The target was Azaphilone pigments biosynthesis cluster protein L N-terminal domain-containing protein, from Sordariales.

Target sequence: MEPASVLAFVLLGLKSAKVAYKILSSFEDAPGNVKSTTADVERLLLTLERLSTCAALEERGGAALRASLDACRNDLESFANTLTSLTHQAQSSRRDKYWKRFMAIWGEKDLLNMSAKVASHTRNLNLYLNILLRYL

Starting antibody Fv, numbered sequentially along each chain: VH: QVQLVQSGAEVKKPGSSVKVSCKASGGTLNDYYVSWVRQAPGQGLEWMGRILPMLGTTNYAQKFQGRVTITADKSTSTAYMELSSLRSEDTAVYYCARDRDDGDDDKYSLAMGVWGQGTAVTVSS VL: DIQMTQSPSSLSASVGDRVTITCRASQSVYKLLSWYQQKPGKAPKLLIYAASNLQSGVPSRFSGSGSGTDFTLTITSLQPEDFATYYCQQIHGASLTFGQGTKVEIK

Backbone model:
Amino acid sequence: MEPASVLAFVLLGLKSAKVAYKILSSFEDAPGNVKSTTADVERLLLTLERLSTCAALEERGGAALRASLDACRNDLESFANTLTSLTHQAQSSRRDKYWKRFMAIWGEKDLLNMSAKVASHTRNLNLYLNILLRYL
Amino acid sequence: QVQLVQSGAEVKKPGSSVKVSCKASGGTLNDYYVSWVRQAPGQGLEWMGRILPMLGTTNYAQKFQGRVTITADKSTSTAYMELSSLRSEDTAVYYCARDRDDGDDDKYSLAMGVWGQGTAVTVSS
Amino acid sequence: DIQMTQSPSSLSASVGDRVTITCRASQSVYKLLSWYQQKPGKAPKLLIYAASNLQSGVPSRFSGSGSGTDFTLTITSLQPEDFATYYCQQIHGASLTFGQGTKVEIK
């Protein structure tokens, strides 16, 4: 397999993060744990966008950053797919209460687990971003 | 199916500013990058910058940094490009373009799949 | 910025000819390259994305190949409607630079 661009992994992660953010931010009267998860996804989305415009990304990223981005992309794809599936299952003529249907299907433990993964990826990728943008 | 409709042609004097609008119909701009590209008469395409409306984040080509401002109004799915301190060299057609809708395609790309009709801007004294 | 250089700048060809246009990047853009067609007085139209993928609605006589720094757009059996200017664009860098264009004229 030809080595993929580090930027390609950033862009694929960005795609999934946009989907997740769009769905999470659409919930009306979302409870605190949903709002917290939405904020975590927003922070990750901003980090990925900054990485996507970083001039040193390919030159200084290396195999470790590639692996971190691939793991992040996989988790975000899984999260986005789960959220998309839940919106289809929750489809009704009234969509102002989406969070209730999500919590009925996707337990609080699963949401907290994904939130923890998102926060971990954000911390790890911000470390790389700081190294890439400053002096090394 | 999405269409980008741009504001009409403009004639401007040197030193003034121009603001061009780009409105999506049949779709949204909010979760897509929207780029602005210009083309001087007889010349090639020149990328000016882009915005991701959902975040409000922008990137500008170095040549235009300080003179270009790209904004978006998420509620109307409209992007704007403002170019200040106009010179005769800024005479061009200005296009907006949105990235393609890749659907289930695993070949995610920010290729500019949807284009506005262009807005002619003439700068003359 | 990543500079994109197209070859040739222009060419004359007959209907039915095979046309090859190249695009070279000043550094690797991997497969993050697009091809556009522009006819006089019209907005550009996306032909190829991610180096080799045909955009929906584009005739199969168009194909793209390459990765890294060297890319090729091929038209197999040129048609009258293919008389246009063609641009490559890289989307790897922070600036999404275009090549200077290749004008295809009917002989």
């Amino acid at each position: 397999m030809e080595p993929a661009s580090v930027l390609a992994f950033v862009l694929l992660g960005l795609k999934s993060a946009k989907v997740a953010y769009k769905i999470l931010s659409s919930f009306e009267d979302a409870p605190g744990n949903v709002k917290s998860t939405t904020a975590d996804v927003e922070r990750l989305l901003l980090t990925l966008e900054r990485l996507s415009t970083c001039a040193a990304l390919e030159e200084r990223g290396g195999a470790a950053l590639r692996a971190s981005l691939d793991a992040c992309r996989n988790d975000l794809e899984s999260f986005a797919n789960t959220l998309t599936s839940l919106t289809h299952q929750a489809q009704s003529s009234r969509r102002d209460k989406y969070w209730k249907r999500f919590m009925a299907i996707w337990g609080e433990k699963d949401l907290l687990n994904m939130s923890a993964k998102v926060a971990s990826h954000t911390r790890n990728l911000n470390l790389y971003l700081n190294i890439l943008l400053r002096y090394l | 199916q999405v269409q980008l409709v741009q504001s009409g042609a403009e004639v401007k004097k040197p030193g003034s500013s121009v603001k061009v609008s780009c409105k999506a119909s049949g779709g949204t701009l909010n979760d897509y990058y929207v780029s602005w590209v210009r083309q001087a008469p007889g010349q090639g395409l020149e990328w000016m910058g882009r915005i991701l409306p959902m975040l409000g984040t922008t990137n500008y080509a170095q040549k235009f940094q300080g003179r270009v401002t790209i904004t978006a109004d998420k509620s109307t799915s409209t992007a704007y490009m403002e170019l200040s301190s106009l010179r005769s060299e800024d005479t061009a057609v200005y296009y907006c373009a949105r990235d393609r809708d890749d659907g289930d395609d695993d070949k995610y790309s920010l290729a500019m799949g949807v284009w506005g009709q262009g807005t002619a801007v003439t700068v003359s004294s | 910025d990543i500079q994109m250089t197209q070859s040739p700048s222009s060419l004359s060809a007959s209907v039915g000819d095979r046309v090859t246009i190249t695009c070279r990047a000043s550094q690797s853009v991997y497969k993050l390259l697009s091809w556009y067609q522009q006819k006089p007085g019209k907005a550009p139209k996306l032909l190829i994305y991610a180096a080799s993928n045909l955009q929906s609605g584009v005739p199969s006589r168009f194909s793209g190949s390459g990765s890294g720094t060297d890319f090729t757009l091929t038209i197999t059996s040129l048609q009258p409607e293919d008389f246009a200017t063609y641009y490559c664009q890289q989307i790897h860098g922070a600036s999404l630079t275009f090549g200077q264009g290749t004008k295809v004229e009917i002989k």

All structures and binding outcomes here are computed predictions, untested by experiment.

The first mutant, VH M54I and L55Y in CDR-H2, was predicted to engage the target far less strongly than the starting design, the initial incumbent. M54 had lain against target K18 and Y21, and L55 against target L45 and L46. The mutant could not be placed reliably, so a poor fit for the branched isoleucine or the bulky tyrosine was only a possibility.

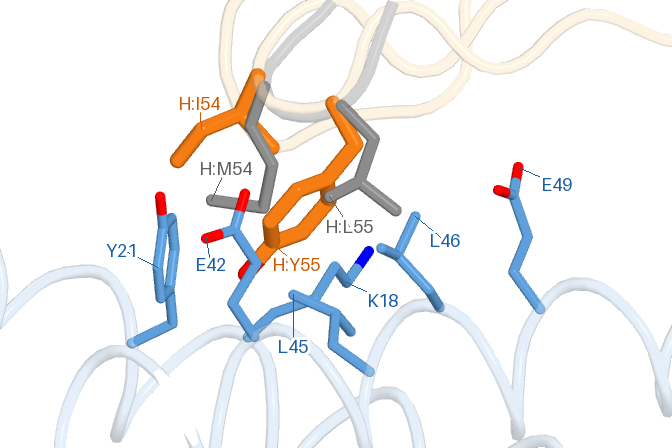
VH M54I and L55Y laid onto the incumbent's pose near target K18, Y21, L45 and L46, with old side chains gray, new ones orange and target residues blue. These views use one predicted model apiece and draw its polar contacts as dashes; the description keeps to bonds found in a majority of the models.

With VH N59I in CDR-H2 and Y108R and L110F in CDR-H3, the modelled hold was far weaker. I59 rested on target T53, and F110 reached target K15 as well as L11. R108 formed a salt bridge with target E77 but gave up the tyrosine's packing against target L11 and hydrogen bond to K18. VH T57 also lost its packing against target E49. The new contacts apparently did not repay these losses.

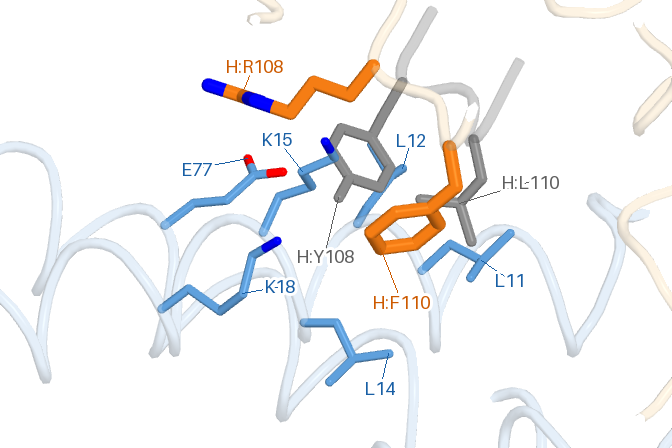
VH Y108R and L110F near target L11, K15, K18 and E77.

The CDR-H3 mutant VH D102H and D105Y fell far below the incumbent in predicted binding. D102 had grazed target K15, and D105 had shared a backbone-mediated hydrogen bond with it. No dependable pose emerged, though removing acidic side chains beside a lysine-rich helix plausibly cost electrostatic attraction.

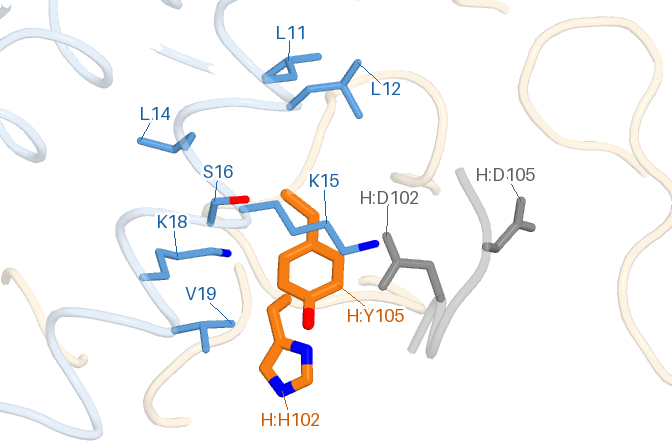
VH D102H and D105Y laid onto the incumbent's pose near target K15 and K18.

Next came VH D99E in CDR-H3, VL L32Y in CDR-L1 and VL Q55E in CDR-L2, whose computed binding was stronger than the incumbent's. D99 had only skimmed target K18, whereas the longer glutamate formed a salt bridge. VL Y32 kept the leucine's contact with target L7, extended to L11, and hydrogen-bonded to S5 and the A8 backbone. VL position 55 had no lasting target contact either way. The share of each mutation was unresolved, and all three were carried forward in the new incumbent.

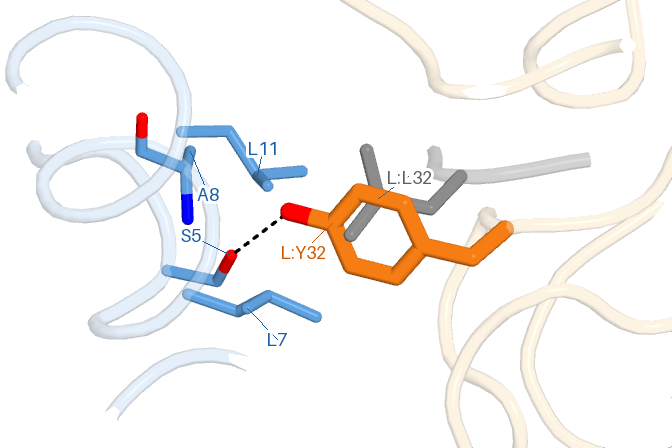
VL L32Y near target S5, L7, A8 and L11.

VH Y33P in CDR-H1, with G103R and D105S in CDR-H3, moved modelled binding sharply downward and left the pose uncertain. Y33 had lain against target L14 and E49 and hydrogen-bonded to E49, a role proline could hardly fill. G103 had made a backbone-mediated hydrogen bond with target K15, which D105 now only grazed. Their part in the drop was unclear.

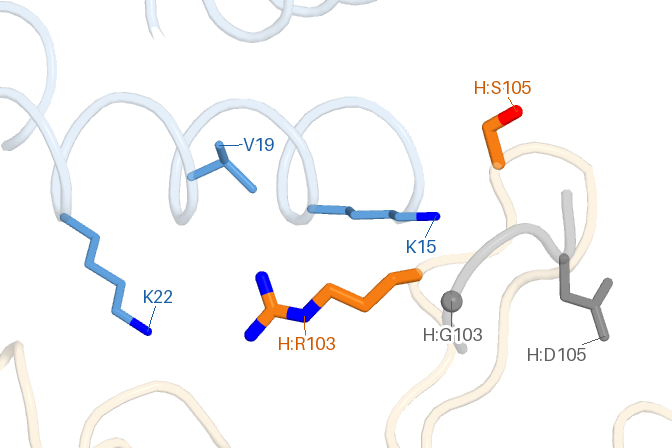
VH G103R and D105S laid onto the incumbent's pose near target K15, V19 and K22.

The mutant with VH R50K and T57I in CDR-H2 and VL A94V in CDR-L3 probably bound far less strongly. K50 lost the arginine's faint contact with target S52 and T53, while VL V94 met T53 as alanine had. I57 lay against target L46 and E49 but lacked threonine's hydrogen bond to E49. Covering that carboxylate without offering it a donor may have been costly.

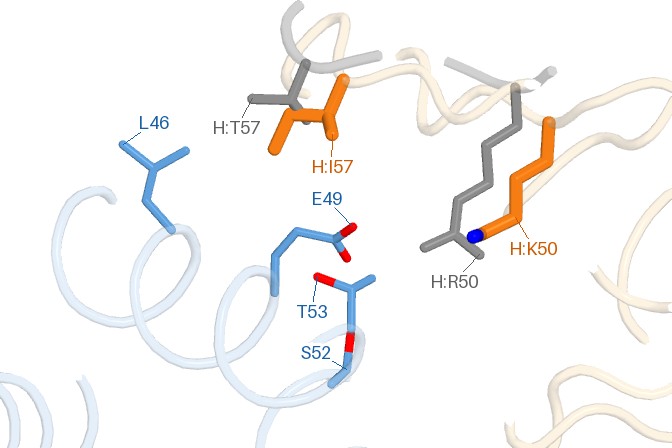
VH R50K and T57I near target L46, E49, S52 and T53.

VH L52Y, M54K and T57N, all in CDR-H2, gave a mutant predicted to engage the target much less strongly, with no settled pose. L52 had only brushed target E49, and T57 had hydrogen-bonded to it. M54's place against target K18 and Y21 would presumably have suited a positive lysine poorly.

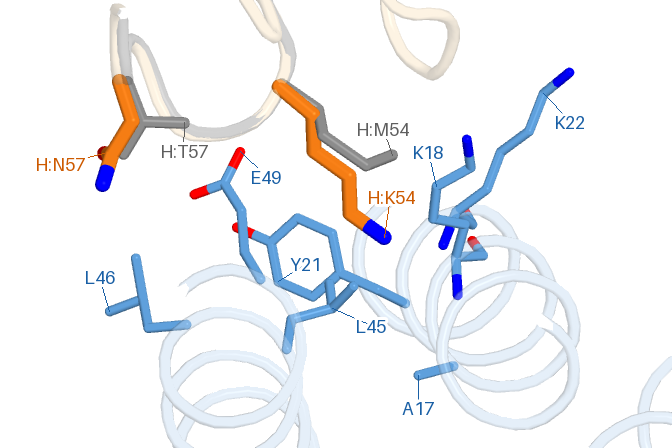
VH M54K and T57N laid onto the incumbent's pose near target K18, Y21 and E49.

After VH L52P and L55I in CDR-H2 and D102N in CDR-H3, the computed hold was much weaker and the placement unreliable. In the incumbent, D102 formed a salt bridge with target K15, which neutral asparagine could not do. Proline might also have distorted the loop that set L55 against target L45 and L46.

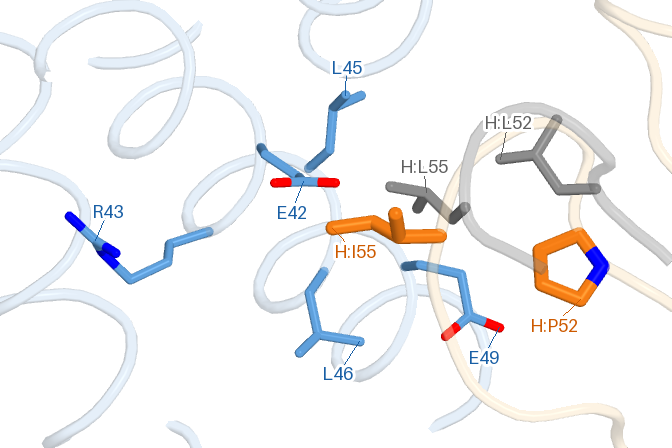
VH L52P and L55I near target L45, L46 and E49.

The mutant VH R50Y, L52F and L110F greatly underperformed the incumbent in predicted binding. Y50 only grazed target T53, F52 came to rest on target K18, and F110 kept the contact with target L11. Meanwhile, VH M54 lost its packing against K18, and VH Y108 its packing against target K15. The larger rings may have crowded their neighbours out of position.

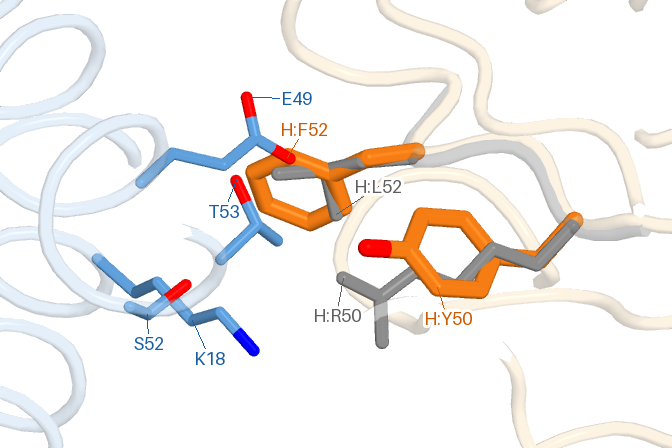
VH R50Y and L52F near target K18, E49, S52 and T53.

For VL Y32D in CDR-L1 and H92R in CDR-L3, modelled binding was about on par with the incumbent's. D32 lost the tyrosine's hydrogen bonds and barely reached target S5 and L7. R92 kept the histidine's contact with L7 and added a salt bridge to target E58. Gain and loss may have cancelled, and neither mutation was kept.

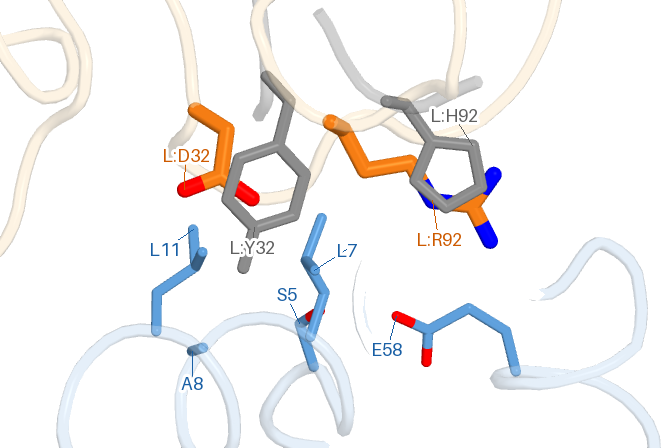
VL Y32D and H92R near target S5, L7, L11 and E58.

With VH D31S in CDR-H1, VH L52F and the reversion VL Y32L, predicted binding moved downward. S31 lost the salt bridge to target K22 and the backbone-mediated hydrogen bond with K18. VL L32 still met target L7 and L11 but had no hydroxyl to bond with. F52 again settled on K18 while VH M54 lost that contact. VH D105 regained its hydrogen bond with target K15, but VH D102 lost its salt bridge there and VH L110 slipped off L11.

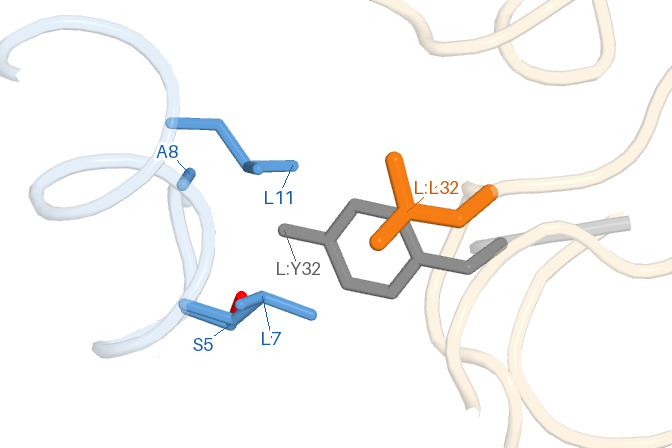
VL Y32L near target S5, L7, A8 and L11.

The VH L52A, L55Y and Y108R mutant probably bound far less strongly, and it yielded no trustworthy pose. It shrank a lightly contacting leucine, enlarged the one facing target L45 and L46, and removed the ring beside target L11 and K15. L55Y and Y108R had each appeared in an earlier steep decline, but never alone.

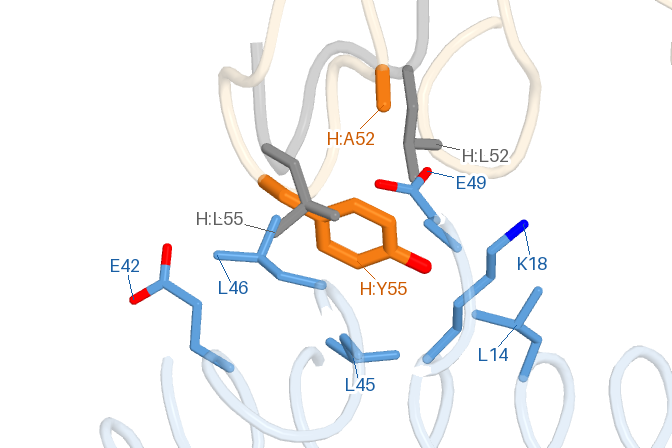
VH L52A and L55Y laid onto the incumbent's pose near target K18, L45, L46 and E49.

The CDR-H3 mutant VH D102R, D106N and Y108W was predicted to engage the target less strongly than the incumbent. R102 still lay against target K15, but the salt bridge was gone and its positive charge sat close to target K18. W108 preserved the packing against target L11 and K15 without the hydrogen bond to K18. Position 106 grazed target L12 as before. The damage thus looked mainly polar.

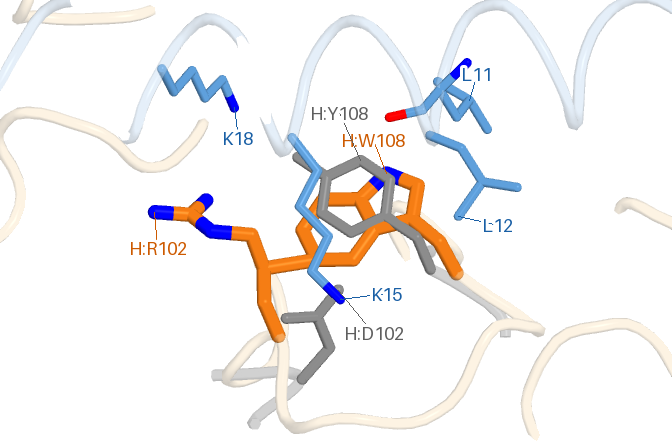
VH D102R and Y108W near target L11, L12, K15 and K18.

With VH L55D, D105Y and Y108V, the modelled hold was far weaker and no pose was credible. Aspartate would have brought a charge to hydrophobic target L45 and L46. D105Y removed an acid near target K15, and valine lacked both the reach and the hydroxyl that Y108 had used at target L11, K15 and K18.

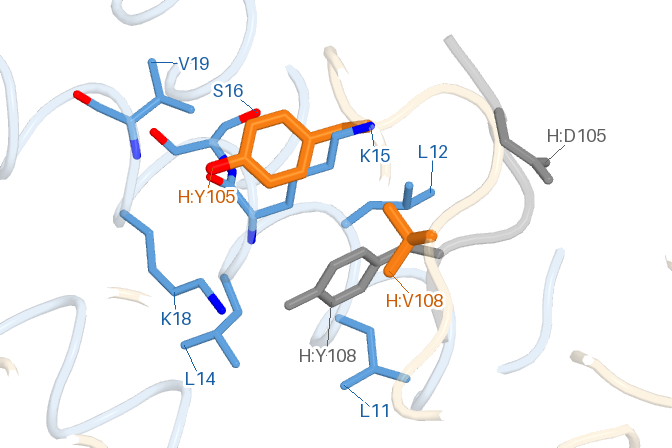
VH D105Y and Y108V laid onto the incumbent's pose near target L11, K15 and K18.

VH M54L in CDR-H2, with D105V and G113A in CDR-H3, underperformed the incumbent in computed binding. L54 kept the methionine's contacts with target K18 and Y21, V105 skimmed target L12, K15 and E77, and position 113 stayed out of contact. At K15, VH D102 traded its salt bridge for a backbone-mediated hydrogen bond, and VH G103 lost its own bond. VL Y30 gained target E2, while VL Y32 lost L11. These indirect shifts may have mattered more than the change at 54.

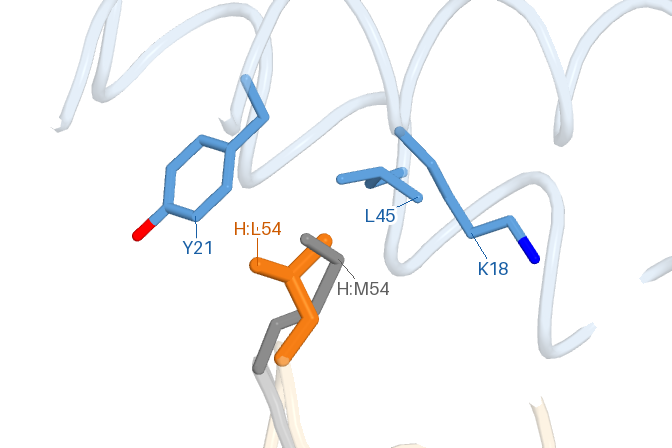
VH M54L near target K18, Y21 and L45.

For VH D31S and Y33F in CDR-H1, predicted binding was far weaker than the incumbent's, with no reliable placement. The mutations removed the carboxylate that had paired with target K22 and the hydroxyl that had bonded to target E49. D31S had appeared earlier in a mutant that kept a pose, which hinted that the Y33 hydroxyl mattered.

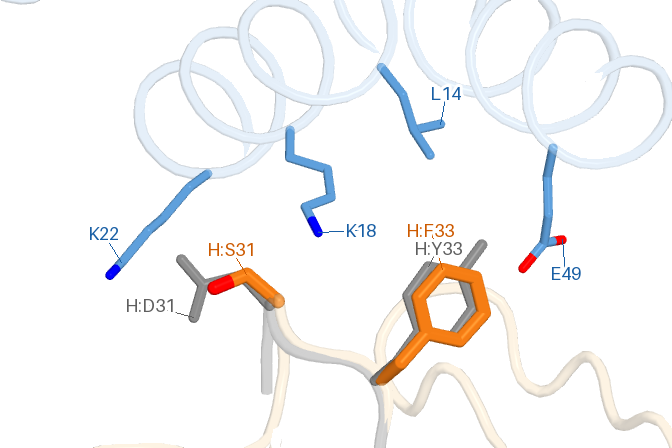
VH D31S and Y33F laid onto the incumbent's pose near target L14, K18, K22 and E49.

VH G103K in CDR-H3 and VL I91N in CDR-L3 moved modelled binding upward, and both were carried forward. K103 only grazed target K15, and the backbone-mediated hydrogen bond with that lysine passed from position 103 to VH D102. VL N91 lightly met target L7, where isoleucine had made no lasting contact, and VL H92 gained a hydrogen bond to target E58. The new side chains' own contacts did not explain the gain, which may have come from small loop adjustments.

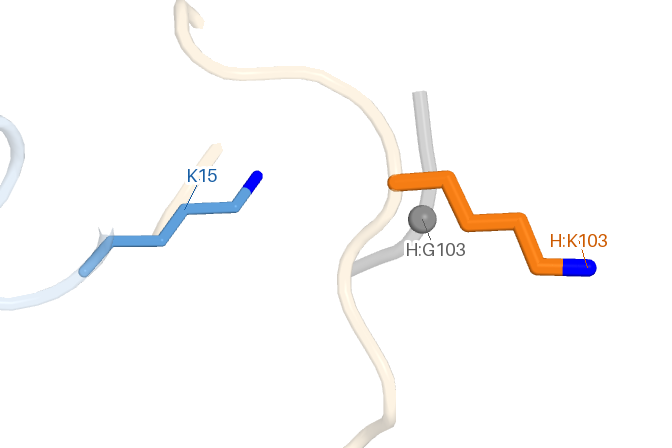
VH G103K near target K15.

That mutant was the best design overall, with a confidently modelled interface and stronger predicted binding than the start. It carried VH D99E and G103K and VL L32Y, Q55E and I91N.

Final design: VH: QVQLVQSGAEVKKPGSSVKVSCKASGGTLNDYYVSWVRQAPGQGLEWMGRILPMLGTTNYAQKFQGRVTITADKSTSTAYMELSSLRSEDTAVYYCARERDDKDDDKYSLAMGVWGQGTAVTVSS VL: DIQMTQSPSSLSASVGDRVTITCRASQSVYKYLSWYQQKPGKAPKLLIYAASNLESGVPSRFSGSGSGTDFTLTITSLQPEDFATYYCQQNHGASLTFGQGTKVEIK

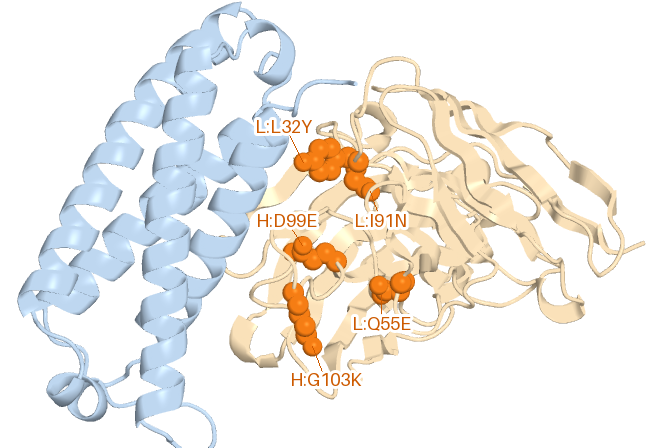
The final complex, with the target pale blue, the binder pale orange and side chains that differ from the start as orange spheres.

Because mutations always came in groups, preferences at single positions remained inferences. The predictions favored acidic side chains facing the target's lysines: VH D31 at K22, VH E99 at K18, and VH D102 and D105 around K15, with D105 supplying the final salt bridge despite lying near target E77. They also favored tyrosines that both packed and hydrogen-bonded: VH Y33 at target L14 and E49, VH Y108 at target L11, K15 and K18, and VL Y32 along target L7, A8 and L11. Target E49 appeared to want a further donor in VH T57. Nonpolar side chains of moderate size suited the rest of CDR-H2, with VH L52 and M54 at target K18, M54 also at Y21, and L55 at target L45 and L46. Near target E58, VL H92 supplied a hydrogen bond, and arginine there was tolerated alongside the loss of VL Y32.

The predictions disfavored mutants that stripped those acids or hydroxyls, put prolines in CDR-H1 or CDR-H2, or introduced bulky rings or charges at VH 52, 54 and 55. Positive charge fared poorly at VH 102 and 108, although the lysine at VH 103 showed that it need not be excluded from the whole loop.